Client: The target is a DUF4065 domain-containing protein from Haloarculaceae.

Target sequence: MVELSDLSEREKWILRLLYAPIEGGSSSIEGKTRIVKGLFLIDRMFQNKLGGFAGTGFEFQPYKYGPFDESIYHALDRLEEDNLIEKHVNGQYQGNEFRLTVDGERLAREAFEELDEEEQELLIWIKGKHINQPVAQLLSFVYNRYPDMAENSEYTA

Starting minibinder: LSEEERRRRQVAAFVRDLARRLESSSAEELELFFSQDDLREMLKVAVESDDPAVARALLRAARRALGPSSEEGLAVLERVARESPNPRLRALV

This is the structural model for those sequences.
């Protein structure tokens, strides 16, 4: 049985992101891109707005398509292997919808409740304002707001 | 300009700028960063912005990234272009 204390900060932040409510809809997230950019926005906006934030544990680097950390995919795999999240094919487009399982929801609620009220409100706001939007809109926002993270010149530098 | 119109223009400009990056990306690279749904959503923006060059780049990127293993998904993307009211976009497929 997986307990909250067995989870890394990286895993907790993914669970908190999936748990955070969406006004008038499901809290699941469609597509890994929204999870990646969402975790980046959490990392940056919590740091900017709430002073003393220790970080999500992810180490975002600039890439051709914006901020990225491959360890997000590893954390998703571990959560799925522990039966805390599941992937569903959403529609005919072969995209993945990430959902909490019953066990995942219990742990995600516990992880979310570790946040104080201001932190919970900020996470809900980020999710509704930016993450639960068309993917092109999310990517455009990140690209224009954080332009140093949208270009990766490793092959030219 | 209204807030929504400014956002729409920013999104369209982003998708246009993205086309060049898509052209230079390998199938493996595209698969790492994008799902089929991501490419479909961006294609809708290109079609709605009446931008055949960007829509062509997105369709080519989708063909590279999805290949034979996702023929049904690619067909959906091509249908979005085919059903456009713009004949230049319909000609892409």
């Amino acid at each position: 049985m997986v307990e909250l204390s067995d989870l890394s900060e990286r895993e907790k932040w993914i669970l908190r992101l999936l748990y955070a409510p969406i006004e008038g809809g499901s809290s699941s997230i469609e597509g890994k891109t929204r999870i990646v950019k969402g975790l980046f926005l959490i990392d940056r906006m919590f740091q900017n707005k709430l002073g003393g934030f220790a970080g999500t544990g992810f180490e975002f680097q600039p890439y051709k398509y914006g901020p990225f950390d491959e360890s997000i995919y590893h954390a998703l795999d571990r959560l799925e292997e522990d039966n805390l999240i599941e992937k569903h094919v959403n529609g005919q487009y072969q995209g993945n919808e990430f959902r909490l399982t019953v066990d995942g929801e219990r742990l995600a609620r516990e992880a979310f409740e570790e946040l104080d009220e201001e932190e919970q409100e900020l996470l809900i706001w980020i999710k509704g304002k930016h993450i639960n939007q068309p993917v092109a809109q999310l990517l455009s926002f990140v690209y224009n707001r954080y332009p140093d993270m949208a270009e990766n010149s490793e092959y030219t530098a | 300009l209204s807030e929504e119109e400014r956002r729409r223009r920013q999104v369209a400009a982003f998708v246009r700028d993205l086309a060049r990056r898509l052209e230079s990306s390998s199938a493996e690279e595209l698969e790492l960063f994008f799902s089929q749904d991501d490419l479909r959503e961006m294609l809708k923006v290109a079609v709605e912005s009446d931008d055949p060059a960007v829509a062509r780049a997105l369709l080519r990127a989708a063909r590279r990234a999805l290949g034979p293993s996702s023929e049904e998904g690619l067909a959906v993307l091509e249908r979005v272009a085919r059903e456009s009211p713009n004949p230049r976009l319909r000609a892409l497929v």

Consultant: All the structures and binding outcomes here are computed, not measured.

Client: What does Phe14Tyr, in the binder's first helix, do to binding?

Consultant: Predicted binding becomes stronger. Tyrosine keeps phenylalanine's packing against the target's Leu139, Ser140 and Tyr143, and binder Asp17 gains a hydrogen bond to that Tyr143. The new hydroxyl has no evident partner, so the benefit may be indirect. This becomes the running best.

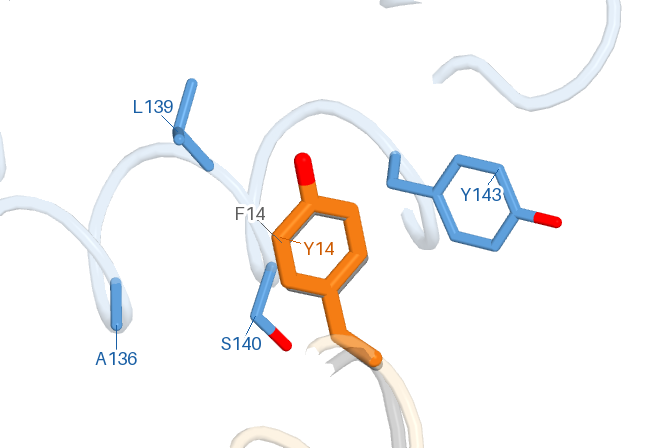
Phe14Tyr beside target Leu139, Ser140 and Tyr143, with the old side chain gray, the new one orange and target residues blue. Only one of the repeated predictions is pictured each time, with dashes for its possible hydrogen bonds; the text follows the consensus of the predictions, so the two can differ.

Client: Is Val76Leu, in the fifth helix, predicted to make a better binder?

Consultant: No, it is predicted to be far worse. Valine has no stable target contact, whereas the longer leucine reaches the target's Tyr93. However, binder Glu41 ends up near the target's Glu30, and repulsion between them may outweigh the added packing.

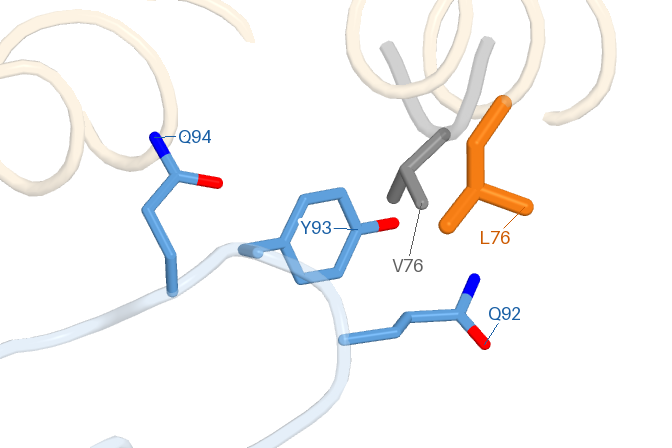
Val76Leu with target Gln92, Tyr93 and Gln94.

Client: Is Tyr14Met an upgrade?

Consultant: No, a large predicted downgrade. Methionine lies against the target's Ala136 and Ser140 but gives up Leu139 and Tyr143, while binder Arg7 and Gln10 lose contacts too. A flexible chain probably cannot support this helix as a broad aromatic ring does. Tyr14 stays.

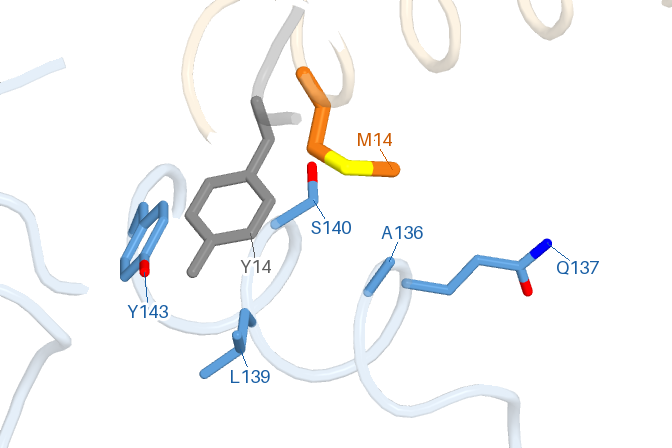
Tyr14Met with target Ala136, Leu139, Ser140 and Tyr143.

Client: How does binding shift, if at all, with Ser35Arg, in the loop after the second helix?

Consultant: It shifts downward in the prediction. Serine grazes the target's Lys32; arginine instead brushes its Glu70 and Tyr73, as the binder moves and its first helix loses hydrogen bonds. A long, positive side chain may be unwelcome beside that lysine.

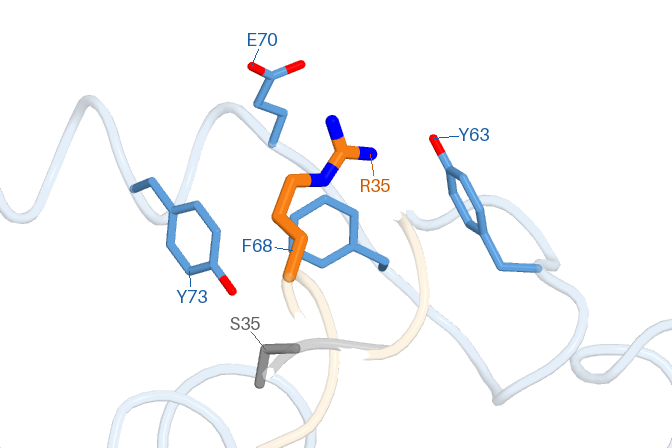
Ser35Arg near target Glu70 and Tyr73, with the old binder overlaid on the new pose.

Client: Could Ser35Glu boost affinity?

Consultant: Yes, a boost is predicted. Where serine hardly reaches, glutamate rests against the target's Gly31 and Lys32 and hydrogen-bonds to the backbone of its Lys32 and Asn96. Backbone NH groups are natural partners for a carboxylate, which plausibly anchors the loop. Glu35 joins Tyr14 in the running best.

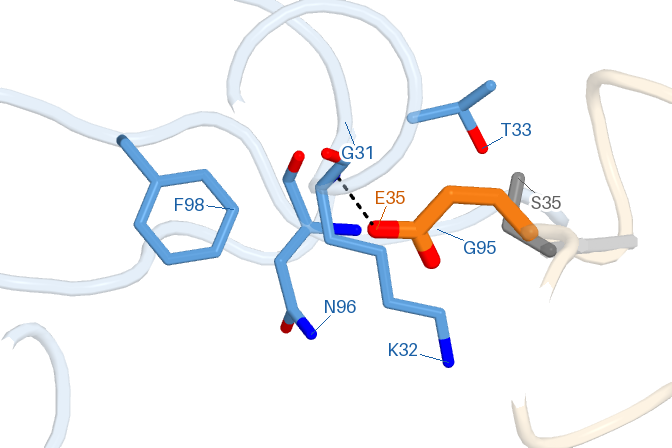
Ser35Glu with target Gly31, Lys32 and Asn96.

Client: What follows from Gln36Tyr/Asp37Tyr, at the start of the third helix?

Consultant: Predicted binding weakens. The original pair lies against the target's Tyr93 and Gln94. In a shifted pose, binder Tyr36 meets the target's Tyr63, Phe68 and Tyr73, and binder Tyr37 its Thr33, Lys37 and Tyr65. The rings may be too bulky for the original arrangement, though neither can be blamed alone.

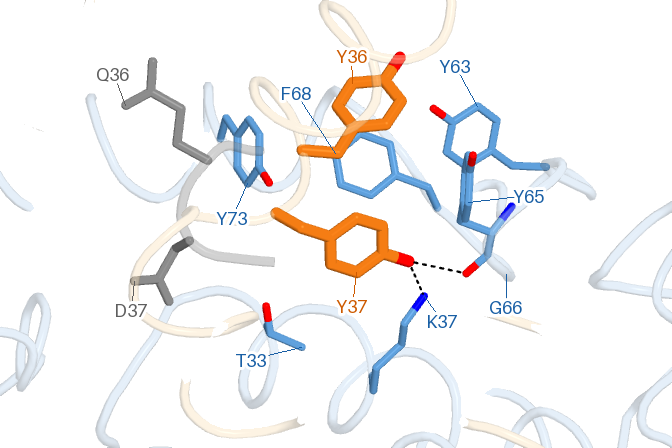
Gln36Tyr/Asp37Tyr with target Thr33, Lys37, Tyr63, Tyr65, Phe68 and Tyr73, the old binder overlaid on the new pose.

Client: Is the Leu22Lys variant, late in the first helix, the better binder?

Consultant: No, it is predicted to be much worse. Leucine sits against the target's Tyr65, and with lysine the complex cannot be placed reliably. The likely cause is putting a charge into the hydrophobic cluster around that ring.

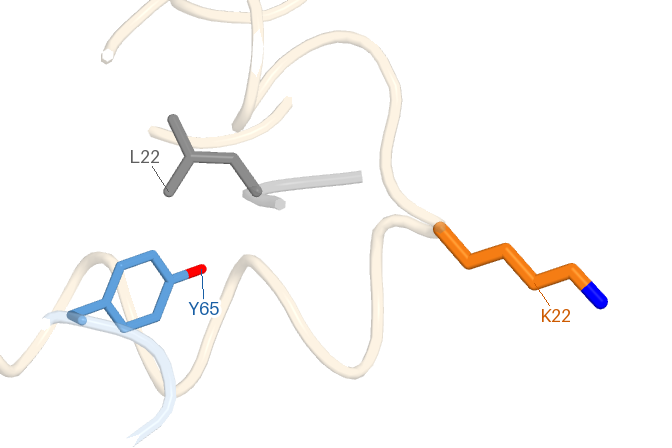
Leu22Lys beside target Tyr65, with the variant overlaid on the earlier design's pose.

Client: Is Asp38Asn, in the third helix, an upgrade?

Consultant: No, a steep downgrade in the model. Aspartate hydrogen-bonds to the target's Thr33 and touches its Val135; asparagine only skims Thr33, and backbone hydrogen bonds disappear elsewhere. The two are similar in size, suggesting that the charged carboxylate, a stronger hydrogen-bond acceptor, is what matters.

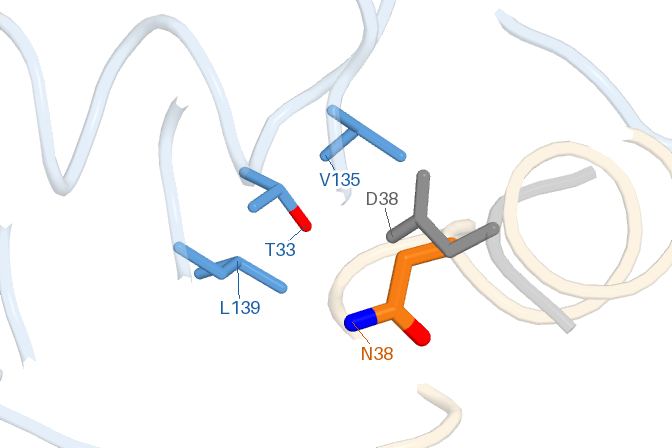
Asp38Asn with target Thr33, Val135 and Leu139.

Client: Can you tell me how binding shifts with Val11Asp/Asp37Asn?

Consultant: Predicted binding drops sharply. In the first helix, valine nestles against the target's Ala136, Gln137 and Ser140; aspartate hydrogen-bonds to Ser140 but leaves Ala136. Binder residue 37 trades the target's Gln94 for a hydrogen bond to its Thr33, and the pose changes. Burying a charge at 11 could be costly, but either substitution may contribute.

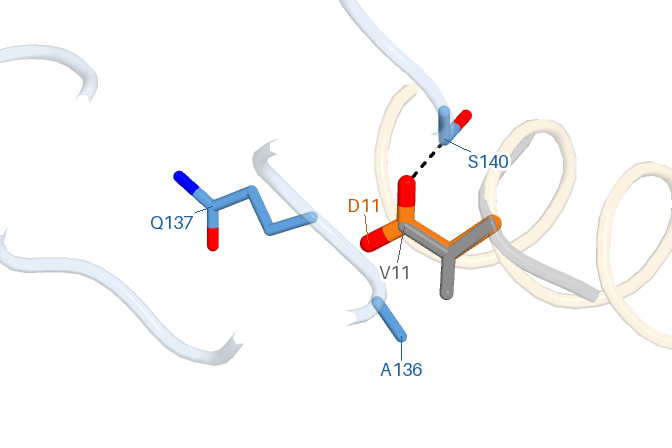
Val11Asp with target Ala136, Gln137 and Ser140.

Client: Could Ser24Lys, at the end of the first helix, boost affinity?

Consultant: No, predicted binding stays about level. Serine's hydrogen bond to the target's Lys64 gives way to a glancing contact, so it seems dispensable. The target's Glu154 gains a salt bridge with binder Arg20 but also nears binder Asp17, effects that may cancel. Ser24 stays.

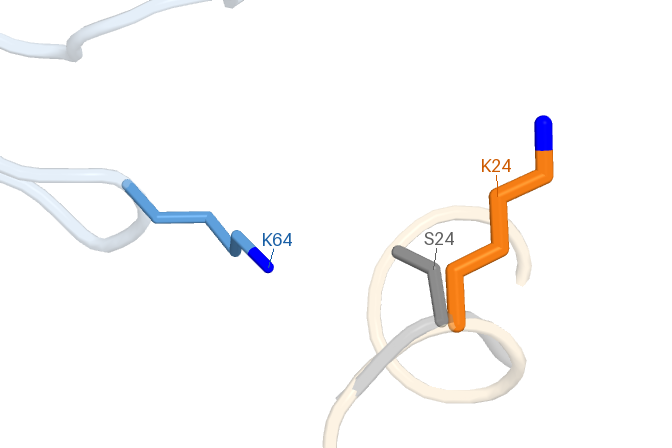
Ser24Lys beside target Lys64.

Client: What consequence does Tyr14Ala/Glu41Pro have?

Consultant: Predicted binding becomes far weaker, and no dependable pose emerges. Alanine removes the ring lying on the target's Leu139, Ser140 and Tyr143. Proline removes glutamate's salt bridge to the target's Arg34, along with its packing and hydrogen bond at Val135, and may distort the third helix. Either could be enough.

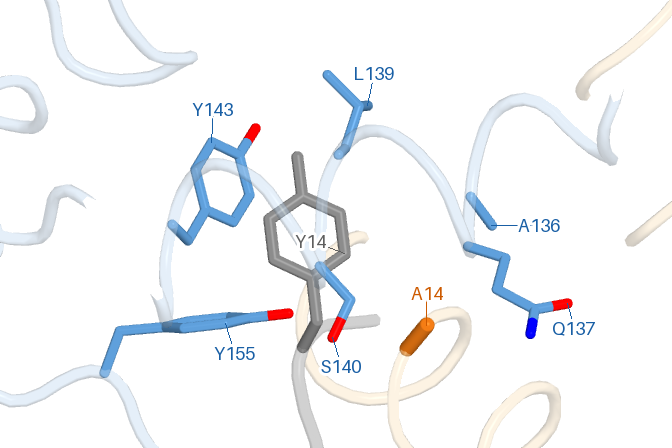
Tyr14Ala with target Leu139, Ser140 and Tyr143.

Client: Is Glu35Lys/Glu41Lys predicted to bind better?

Consultant: No, far worse by prediction. Binder Lys35 loses the hydrogen bonds to the target's backbone and only grazes its Lys32 and Tyr73. Binder Lys41 leaves the target's Arg34 and Val135 for Thr33, and the pose moves. Both charge reversals occur near positive target residues, so repulsion is plausible, but their shares are unknown.

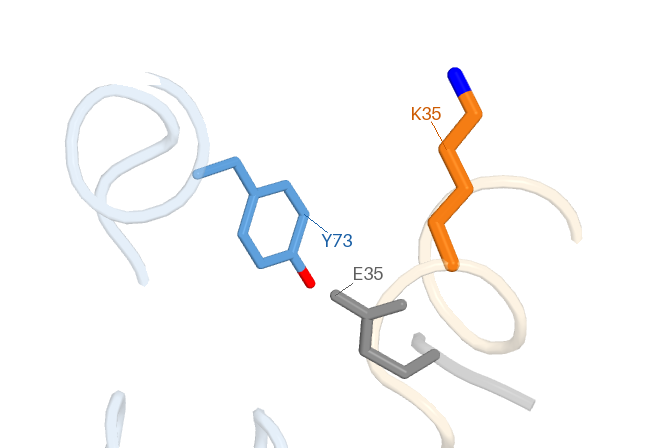
Glu35Lys near target Tyr73, with the old binder overlaid on the new pose.

Client: Is Arg21Ile, in the first helix, an upgrade?

Consultant: No, more of a predicted sidegrade. Arginine hydrogen-bonds to the target's Tyr143 and Lys64 backbone and contacts its Tyr65. Isoleucine simply packs against Lys64 and Tyr65, while binder Glu29 gains a salt bridge to Lys64. These may offset the lost hydrogen bonds. The running best keeps Arg21.

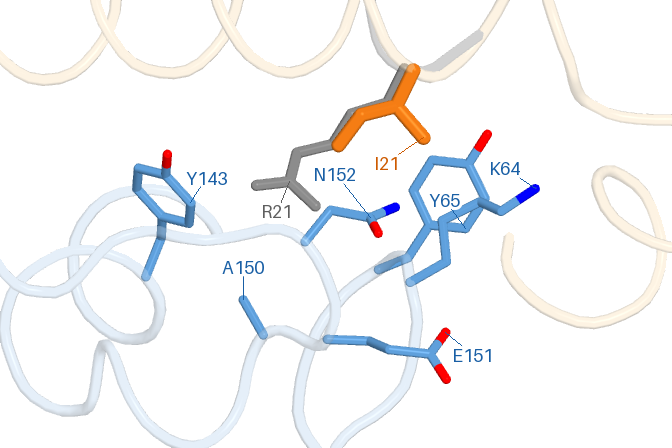
Arg21Ile with target Lys64, Tyr65 and Tyr143.

Client: Which way, if any, does binding shift with Glu35Asp?

Consultant: Downward, the model says. Aspartate keeps the packing and backbone hydrogen bond at the target's Lys32 but loses its Gly31 and Asn96. Binder Asp37 also approaches the like-charged target Glu30. Negative charge alone seems insufficient at 35; glutamate's extra carbon probably supplies useful reach.

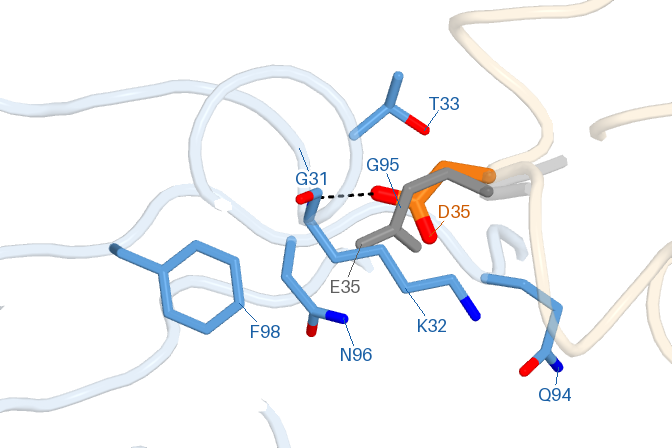
Glu35Asp with target Gly31, Lys32 and Asn96.

Client: Could Val11Pro/Asp38Thr boost affinity?

Consultant: No, a large reduction is predicted. Proline gives up valine's contacts with the target's Ala136, Gln137 and Ser140 and may kink the first helix. Threonine still touches the target's Val135 but loses the hydrogen bond to its Thr33. That echoes Asp38Asn, although the two substitutions cannot be separated here.

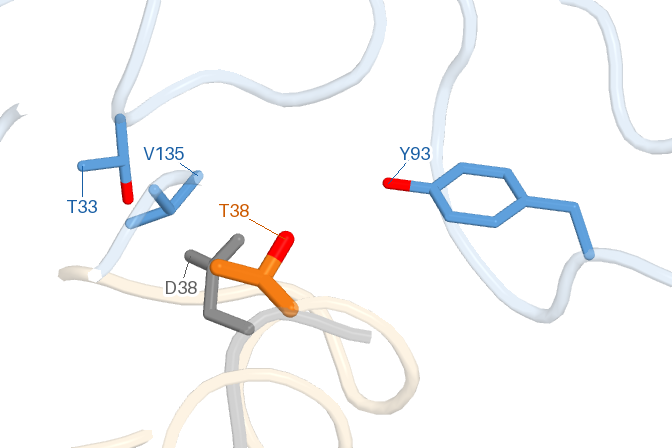
Asp38Thr with target Thr33, Tyr93 and Val135.

Client: What does Asp37His do to binding?

Consultant: Predicted binding becomes much weaker. Aspartate lies against the target's Gln94, whereas histidine only brushes its Thr33, Lys37 and Tyr65. The pose shifts, and binder Glu31 and Leu32 lose backbone hydrogen bonds. Every candidate replacing Asp37 moves the binder, suggesting that this small acidic residue helps set its orientation.

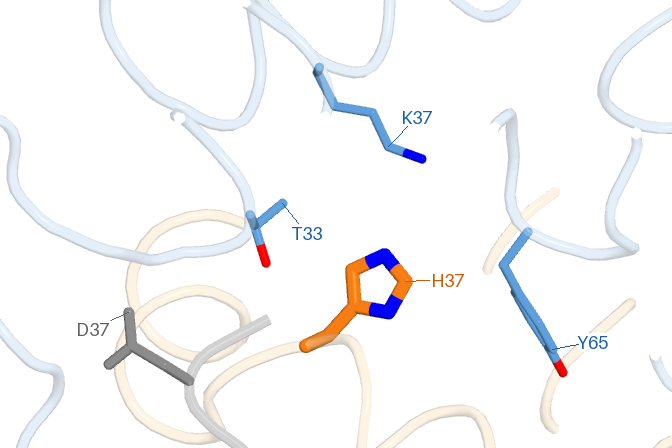
Asp37His with target Thr33, Lys37 and Tyr65, the old binder overlaid on the new pose.

Client: Is Phe33Arg, in the second helix, predicted to be better?

Consultant: No, predicted worse. Arginine still lies against the target's Tyr63, Tyr65 and Phe68, but the position's backbone hydrogen bond to the target's Thr33 goes, as does binder Glu35's bond to the target's Asn96. A long, charged chain may suit this aromatic pocket less well than a ring.

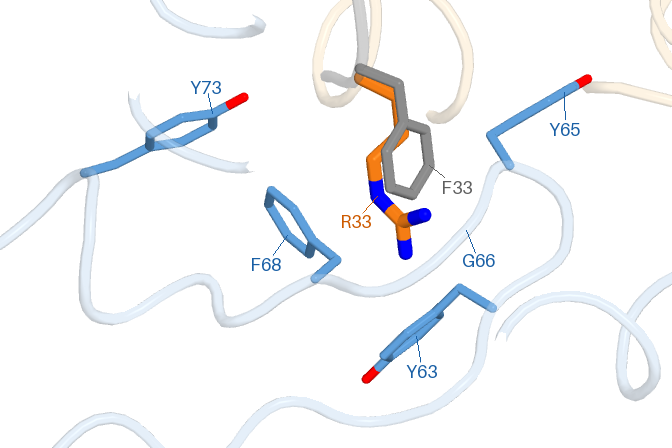
Phe33Arg with target Tyr63, Tyr65 and Phe68.

Client: Is Phe33His/Leu39Phe an upgrade?

Consultant: Yes, a predicted upgrade, and both substitutions are kept. Histidine holds a ring against the target's Tyr63, Tyr65 and Phe68. Position 39, in the third helix, has no lasting target contact before or after. Binder Glu29, Asp38 and Glu72 gain packing on the target's Tyr65, Thr33 and Gln94, respectively. The hydrogen bonds lost with Phe33Arg vanish here too, so they alone cannot explain that decline. Neither substitution can be credited individually.

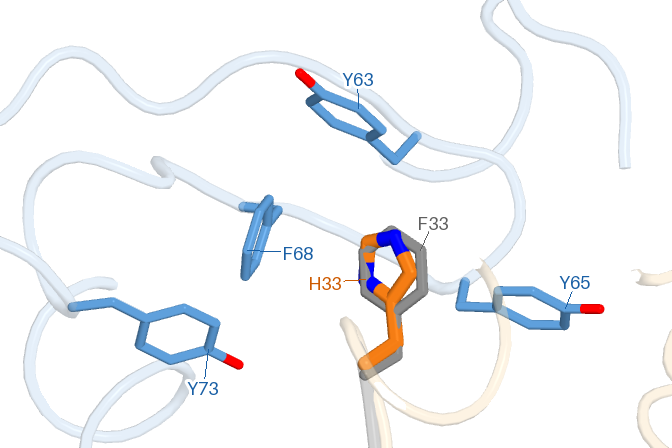
Phe33His with target Tyr63, Tyr65 and Phe68.

Client: Which design is best overall?

Consultant: That last candidate, carrying Phe14Tyr/Phe33His/Ser35Glu/Leu39Phe. It is predicted to bind far better than the start, with a confidently modelled interface.

Its sequence is: LSEEERRRRQVAAYVRDLARRLESSSAEELELHFEQDDFREMLKVAVESDDPAVARALLRAARRALGPSSEEGLAVLERVARESPNPRLRALV

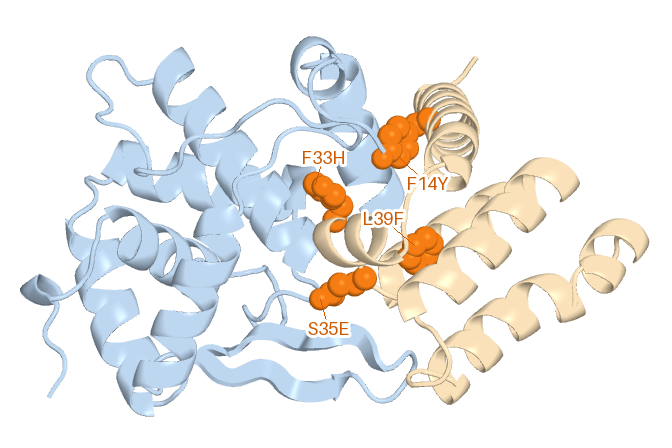
The final complex, with the target pale blue, the binder pale orange and side chains that differ from the start as orange spheres.

Client: What does this target want from a binder?

Consultant: The predictions favor an aromatic residue at binder position 14, tyrosine best among those tried, against the target's Leu139, Ser140 and Tyr143, with a small hydrophobic neighbor such as Val11. They favor binder Leu18, Leu22, Leu30 and Phe34 surrounding the target's Tyr65, and a ring at 33 in the adjoining aromatic pocket.

They also favor an acidic stretch on the binder: Glu35 reaching the backbone at the target's Lys32, Asp37 near its Tyr93 and Gln94, Asp38 bonding to its Thr33, and probably Glu41 by its Val135. Binder positions 21 and 24 appear more tolerant.

The predictions argue against positive side chains at 22, 33 and 35, replacing Asp37 or Asp38, leucine at 76 and, less certainly, prolines in the contacting helices. New contacts are a poor guide when the binder must leave its pose to make them.